# Reshaping an antibody against a lysine-lined helical site

A lysine sits at the center of this site, on a helix of the target, and both chains of the antibody touch it. Around it, greasy side chains alternate with charged ones, so a binder must fill hydrophobic gaps while answering charge with charge. The target is a DUF2551 domain-containing protein; the binder is an antibody Fv with a heavy and a light chain. The structures and the binding outcomes described here all came from computer prediction, not from experiment.

Target sequence: MGSIRSKIKSRVEKFIEVDSTGYRRAILCIFIKVKKATIDELHEMLGKKYNVSRNTVASMVGYIHSKLGILRSHKESYKTPMVYTLREEYLDLLMKVVNTPPESSNDAIA

Starting design: VH: EVQLVQSGAEVKKPGSSVKVSCKASGYTFTGDLIHWVRQAPGQGLEWIGYIFGSTGMAKYAQKFQGRVTLTSDKSTSTAYMELSSLRSEDTAVYYCARSEVLDEYLDVWGQGTTVTVSS VL: DIQMTQSPSSLSASVGDRVTITCRASEHIYNFLSWYQQKPGKVPKLLIYNANSLHEGVPSRFSGSGSGTDFTLTISSLQPEDVATYYCQHNNVIELTFGQGTRLEIK

In silico complex, binder last:
């Protein structure tokens, strides 16, 4: 049981370790702060700081949902957008991981 | 420009409740956090919590959990803080302040609302 | 929760002096630290964010440094209008905590 939480922590750490643009960490920070959002809401909030396409945001949220396993998804009706909600049990884990700065000394391969 | 205008001073008796409003004007209410901070006479700044104006999701400092309720009205761009079971030590100036969701420094402050709790 | 401890609690200095105020976090907070100035009877005003970034309109005599747990606000040449209480504040994504404040006076 502790190994499942450890595995999720490792997945999240790897997810943001290679985050050269800062988008991945920023999406996790938004979920920690606001708990739930649609793709359009995430795109709007990220767009205040980054030049990121809606498709890129949707791709990253899909990954966070399916591979990291830290979100729930829900539609209010078939006509409304999907709402993604942070699973509350991972809040403390995520706060620790996102408060660790990404590795800054990655020498770029030209 | 974002401006935050708060409701006027309040005098309250112990055990009652107070509701302070904070109206945002000029720009976007929906992309920001509205934080609440208080300052007792001669004391420092104390963070109470924040609310996300778009969805009404709120987070509270542990000390205030259970006594504070933060709400918002998106149609009027107004945030509210309600503090219940007032005590004399709740006498303070209550500020609202704005940050962006990703940049959590408080760059716009309301003028403050003095709440006095006296028997 | 993370505690923020400022030093000194108060100080008195002369115009032209170099003034330093420190802030210590009980846990590693990277560069997630801001400094605020509150003049008597006024609302707080942001000076520095992200440890060392000067907010727009703040005089260049103000600077911030540090990372991790130890942070410093420096006024390179104290001016009469700098009489205020200074607060540090950390933000760890979901919560904010202020230091207890440092009261600065001109002697």

Residues are numbered sequentially along each chain. The central lysine is the target's K33. In the starting model, heavy Y50 packed against it and its side chain hydrogen-bonded to the K33 backbone, heavy E104 formed a salt bridge with it, and heavy V101 and light V93 lay against it. Nearby, heavy F52 and V101 covered the target's V34 and M45, heavy L102 reached A26, I30 and L46, and light V93 and I94 covered I32. Heavy D32 and D103 paired with the target's K48 and K49.

## 1. Heavy G31->M

G31 sits in CDR-H1. Having no side chain, it met the target only through its backbone, which hydrogen-bonded to K48. With the substitution, predicted binding was far stronger, and M31 was carried forward. The new side chain lay against the target's E41 and E44, while the backbone bond to K48 was lost. A likely reason is that methionine's long, flexible chain covered surface that glycine left bare.

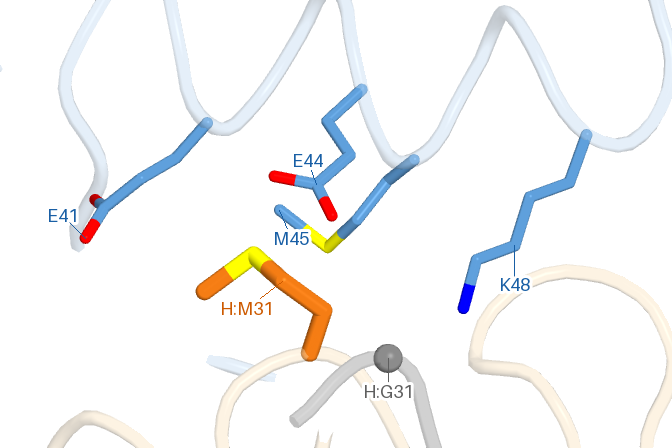
Heavy G31->M beside the target's E41, E44, M45 and K48, with the old side chain in gray, the new one in orange and target residues in blue. In every panel, a dashed line is a polar contact in that particular model; a bond that most other predictions lack is treated as absent in the text.

## 2. Heavy T28->R / light Y30->L

Heavy T28, in CDR-H1, made only slight contact with the target's E44. Light Y30, in CDR-L1, lay against P101 and P102. The pair outperformed the running best in silico, and both substitutions were kept. R28 formed a salt bridge with E44, as opposite charges would allow, while L30 held on to P101 but let go of P102. Since the two came together, neither can be credited alone.

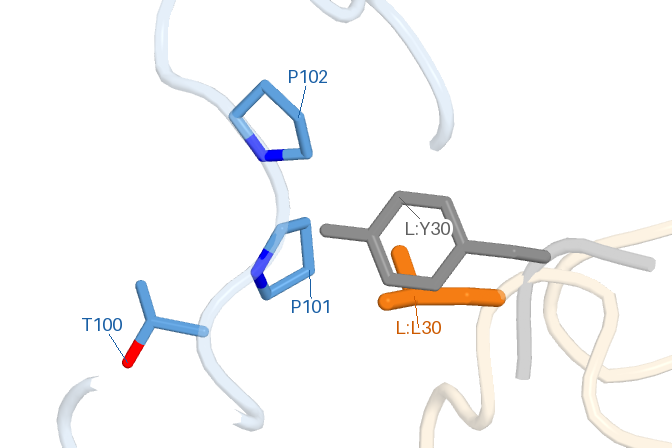
Light Y30->L beside the target's T100, P101 and P102.

## 3. Heavy Y50->R / heavy F52->H

Both positions are in CDR-H2. Y50 packed on K33 and bonded to its backbone; F52 covered V34 and M45. The double substitution was predicted to bind more weakly, so the running best stood. R50 kept only a marginal contact with K33, and H52 lost M45. Placing a positive arginine near a lysine probably invited repulsion, though the histidine may have contributed to the loss.

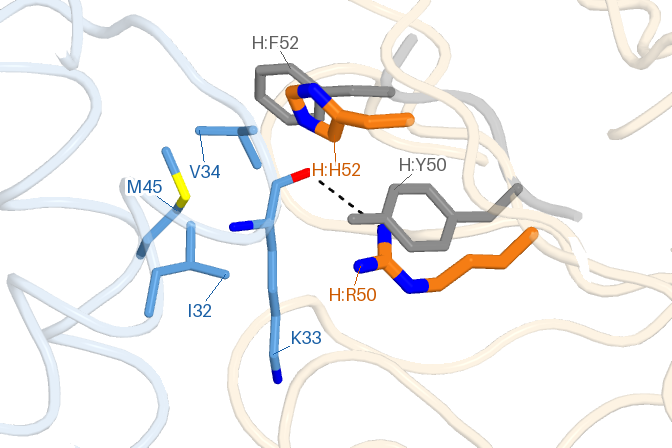
Heavy Y50->R and F52->H beside the target's I32, K33, V34 and M45.

## 4. Heavy Y50->Q

Here the same tyrosine, with its packing and hydrogen bond at K33, was replaced on its own. Predicted binding was much weaker, and Q50 was not carried forward. It made no lasting contact with the target. Glutamine is polar but lacks an aromatic ring, which suggests that the ring matters at this position.

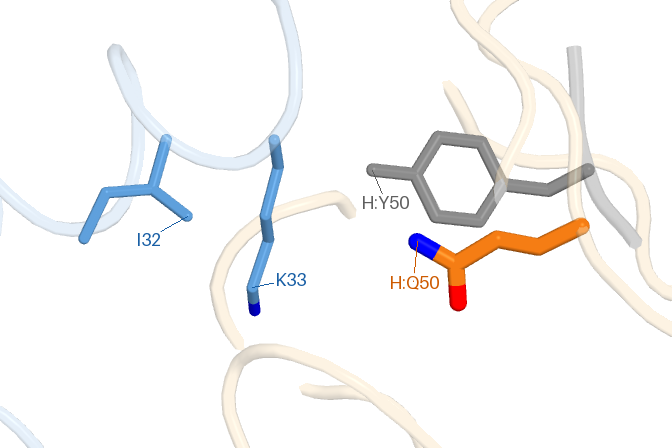
Heavy Y50->Q beside the target's I32 and K33.

## 5. Heavy T55->N / light V93->L

Heavy T55, in CDR-H2, only grazed the target's K36. Light V93, in CDR-L3, packed against C29, I32 and K33. Together the substitutions were predicted to bind more tightly than the running best, and both were adopted. The N55 side chain hydrogen-bonded to the backbone of V34 and K36, and L93 kept its earlier neighbors while adding M95. Leucine's extra length plausibly explains that added reach, but how the gain divides between the two chains is unknown.

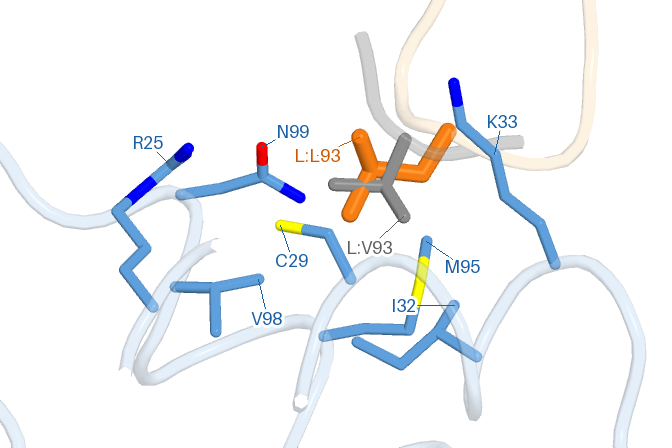
Light V93->L beside the target's R25, C29, I32, K33, M95, V98 and N99.

## 6. Heavy N55->I / heavy E104->W

N55 held the backbone of V34 and K36 through its side chain, and E104, in CDR-H3, formed a salt bridge with K33. The pair underperformed the running best by a wide margin in silico and was dropped. I55 still touched K36 but could not hydrogen-bond through its side chain; W104 moved to C29, leaving K33 without its charged partner. Either loss could account for the drop.

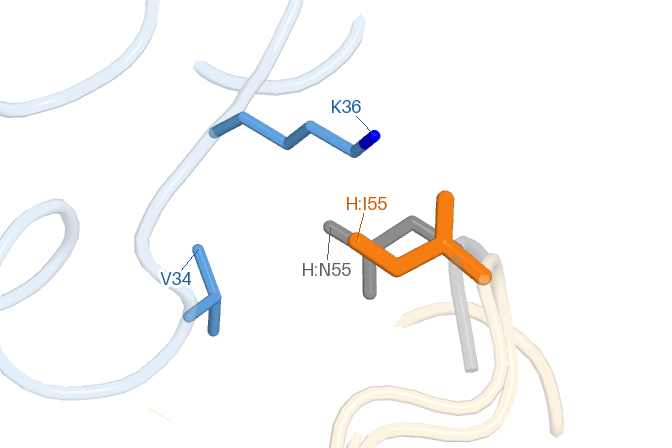
Heavy N55->I beside the target's V34 and K36.

## 7. Heavy S54->R

S54, also in CDR-H2, hydrogen-bonded to the target's E41. The substitution left predicted binding essentially level, and the running best kept its serine. R54 formed a salt bridge with E41, but heavy V101 lost its packing on K33 and V34. The new charge pair may have been offset by that loosening nearby.

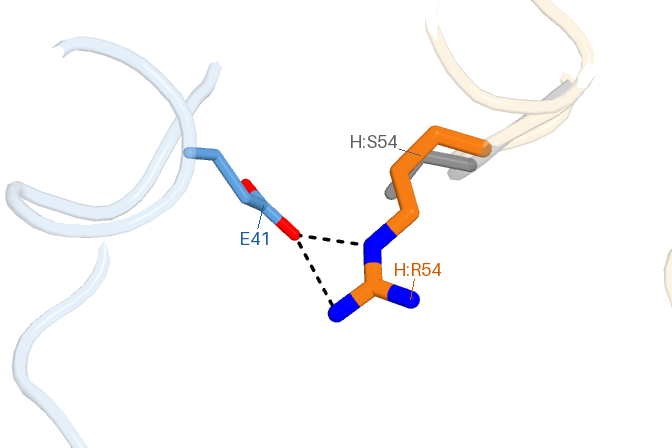
Heavy S54->R beside the target's E41.

## 8. Heavy Y50->R / heavy N55->D

Y50 again supplied its contacts with K33, and N55 its side-chain bonds to the backbone of V34 and K36. This combination was predicted to bind more weakly and was set aside. R50 barely reached K33, whereas D55 still bonded to the backbone, now at K35 and K36. The contact losses point more toward position 50, but the trial does not separate the two.

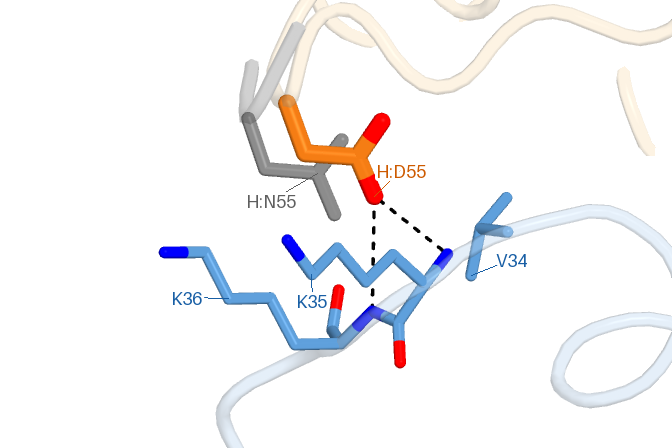
Heavy N55->D beside the target's V34, K35 and K36.

## 9. Heavy K59->R / light L30->F

Heavy K59, in CDR-H2, was only in marginal contact with the target's L91. Light L30 packed on N99 and P101. Predicted binding was practically unchanged, so neither substitution was taken up. The R59 side chain bonded to the backbone of I32, and F30 added T100 to its neighbors, while light H28 came away from P101. The contacts do not show why these additions brought no gain.

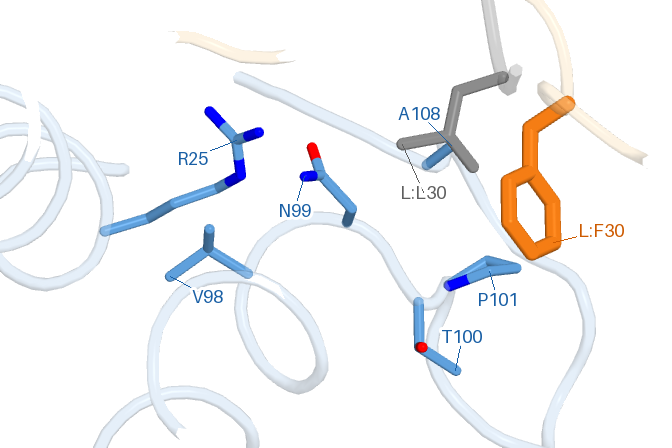
Light L30->F beside the target's R25, V98, N99, T100, P101 and A108.

## 10. Heavy L102->P / light N92->A

Heavy L102, in CDR-H3, touched the target's A26, I30, L46, K49 and Y50. Light N92, in CDR-L3, packed on M95 and hydrogen-bonded to N99 through its backbone. The pair was predicted to bind far more weakly, and the running best stayed in place. P102 kept only A26 and I30 from the earlier set, and A92 retained the backbone bond but lost M95. Proline's rigid ring may have disturbed the loop, since V101 also gave up its contacts with K33.

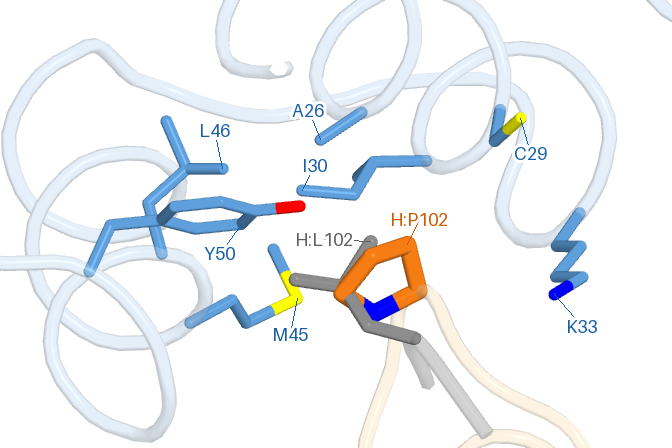
Heavy L102->P beside the target's A26, C29, I30, K33, M45, L46 and Y50.

## 11. Heavy L33->Y / heavy F52->M

L33, in CDR-H1, had slight contact with K33 and V34, while F52 packed on V34 and M45. A large predicted loss followed, and neither substitution was kept. Y33 packed on K33 and bonded to its backbone, but heavy Y50 lost its own bond there, and M52 no longer reached M45. The larger tyrosine may have competed with Y50 for the same spot.

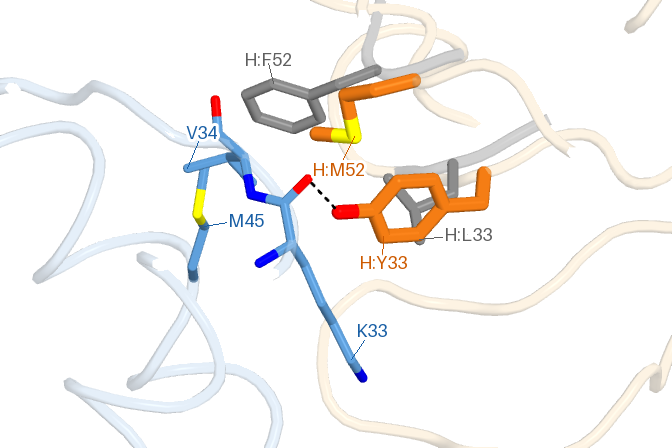
Heavy L33->Y and F52->M beside the target's K33, V34 and M45.

## 12. Heavy R28->Q / heavy S54->R

R28 formed a salt bridge with E44, and S54 hydrogen-bonded to E41. Computed binding showed no clear shift, and the running best was retained. Q28, lacking a charge, lost its hold on the target, while R54 paired with E41. One charge pair may have made up for the other.

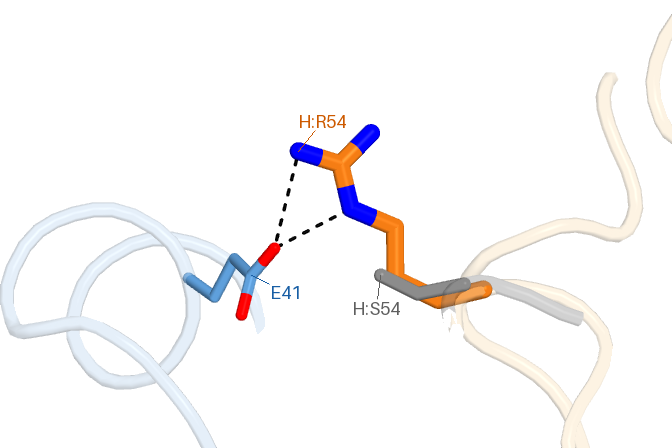
Heavy S54->R, from the paired substitution, beside the target's E41.

## 13. Heavy F52->L

This trial changed F52 alone, again starting from its packing on V34 and M45. Predicted binding was weaker, and the phenylalanine stayed. L52 touched the same two residues, so the contact pattern at this position does not explain the result. Leucine's smaller, non-aromatic side chain may simply have filled the space less well.

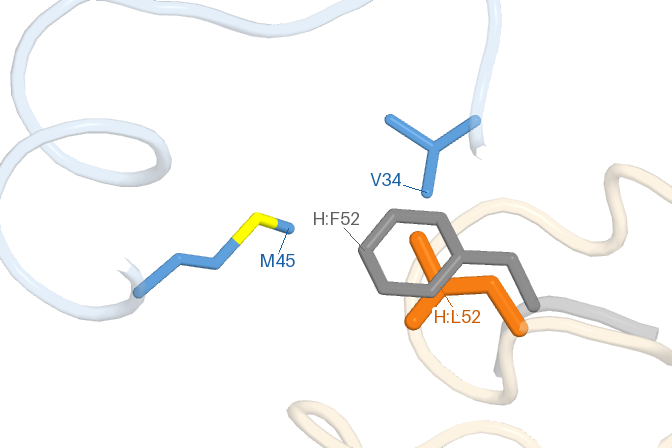
Heavy F52->L beside the target's V34 and M45.

## 14. Heavy Y50->V / light I94->M

Y50 held K33 as before, and light I94, in CDR-L3, packed on I32 and M95. The pair underperformed the running best in silico and was rejected. V50 made no steady contact, whereas M94 kept both neighbors and added L91. The loss probably lay with valine, which is too small to replace tyrosine and cannot hydrogen-bond through its side chain.

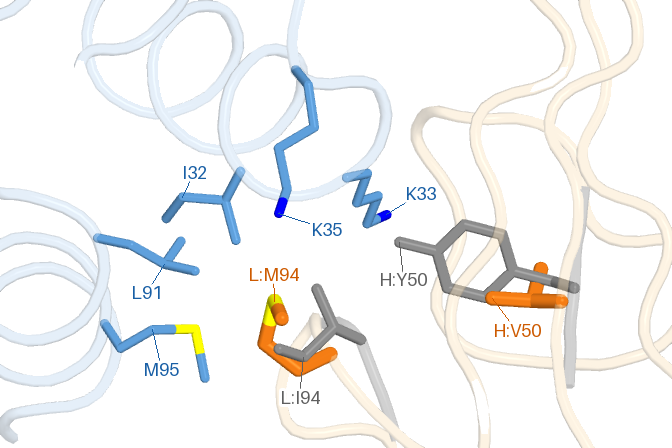
Heavy Y50->V and light I94->M beside the target's I32, K33, K35, L91 and M95.

## 15. Heavy Y50->D / heavy V101->I

Alongside Y50 at K33, this trial changed V101 in CDR-H3, which packed on I30, K33, V34 and M45 and bonded to K33 through its backbone. Predicted binding fell sharply, and the running best was unchanged. D50 found no stable partner despite its negative charge, and I101 kept only I30 and M45. Charge alone evidently did not replace the tyrosine, though the isoleucine may share the blame.

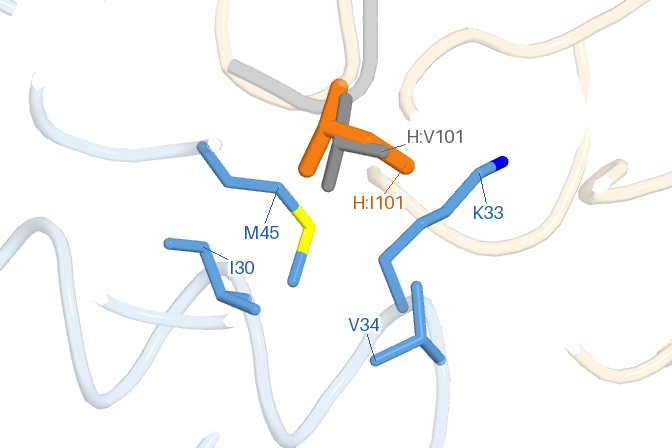
Heavy V101->I beside the target's I30, K33, V34 and M45.

## 16. Light H28->Q

H28, in CDR-L1, packed on the target's P101. The substitution made no real difference to predicted binding, and histidine was retained. Q28 had no steady contact with the target, which suggests that the histidine's contact with P101 contributed little.

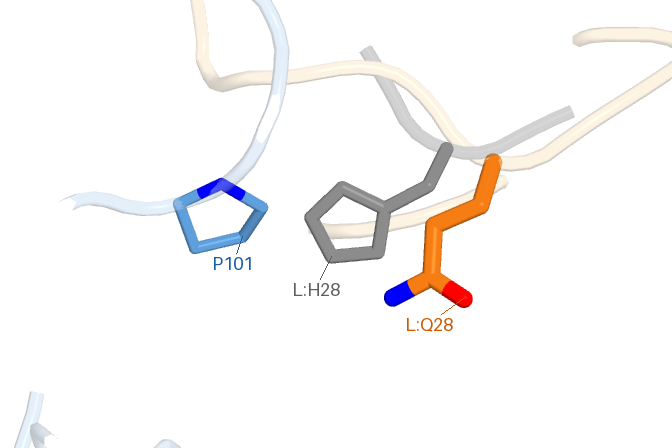
Light H28->Q beside the target's P101.

## The overall best design

The overall best was the design reached in trial 5. It carries heavy G31->M, T28->R and T55->N with light Y30->L and V93->L, and its predicted binding was far stronger than that of the starting design.

Final design: VH: EVQLVQSGAEVKKPGSSVKVSCKASGYRFTMDLIHWVRQAPGQGLEWIGYIFGSNGMAKYAQKFQGRVTLTSDKSTSTAYMELSSLRSEDTAVYYCARSEVLDEYLDVWGQGTTVTVSS VL: DIQMTQSPSSLSASVGDRVTITCRASEHILNFLSWYQQKPGKVPKLLIYNANSLHEGVPSRFSGSGSGTDFTLTISSLQPEDVATYYCQHNNLIELTFGQGTRLEIK

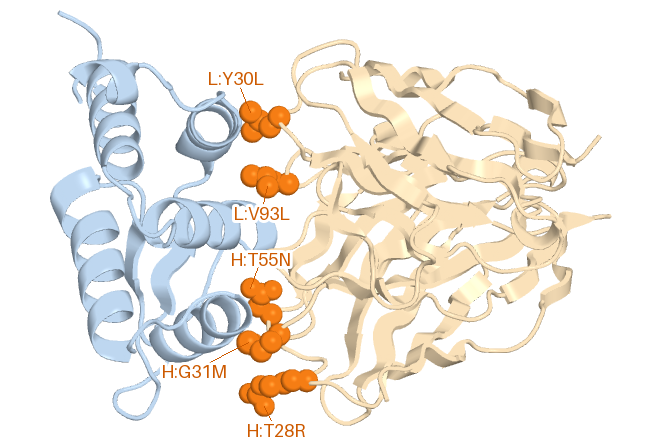
The whole final complex, with the target in pale blue, the binder in pale orange and the side chains that differ from the start as orange spheres.

## What this target wants from a binder

The predictions favor a heavy chain anchored around the target's K33. At heavy 50 they favor tyrosine, which combines an aromatic ring with a side-chain hydrogen bond. Glutamine alone was much worse, and arginine, valine and aspartate all appeared in weaker pairs. At heavy 52 they favor phenylalanine over V34 and M45; even leucine, with the same contacts, fell short.

At heavy 31, a long hydrophobic side chain is favored over glycine, the clearest single gain. At heavy 55, a polar side chain that can bond to the backbone around V34 to K36 looks suitable, though asparagine was never tested alone. In CDR-H3, the safer course is to keep V101, L102 and E104, which supply hydrophobic cover and a negative charge for K33. Their replacements were tried only in losing pairs, so the evidence is indirect.

On the light chain, leucine at 93 suits the hydrophobic patch of C29, I32 and M95, again with shared credit. The edge near P101 seems more forgiving: light 28 tolerated glutamine, and light 30 accepted phenylalanine in a neutral pair. Positive charge at heavy 28 or 54 can pair with E44 or E41, but adding it at 54 brought no predicted gain. Above all, the predictions advise against giving up the aromatic residues at heavy 50 and 52, or placing a positive charge at heavy 50, beside K33.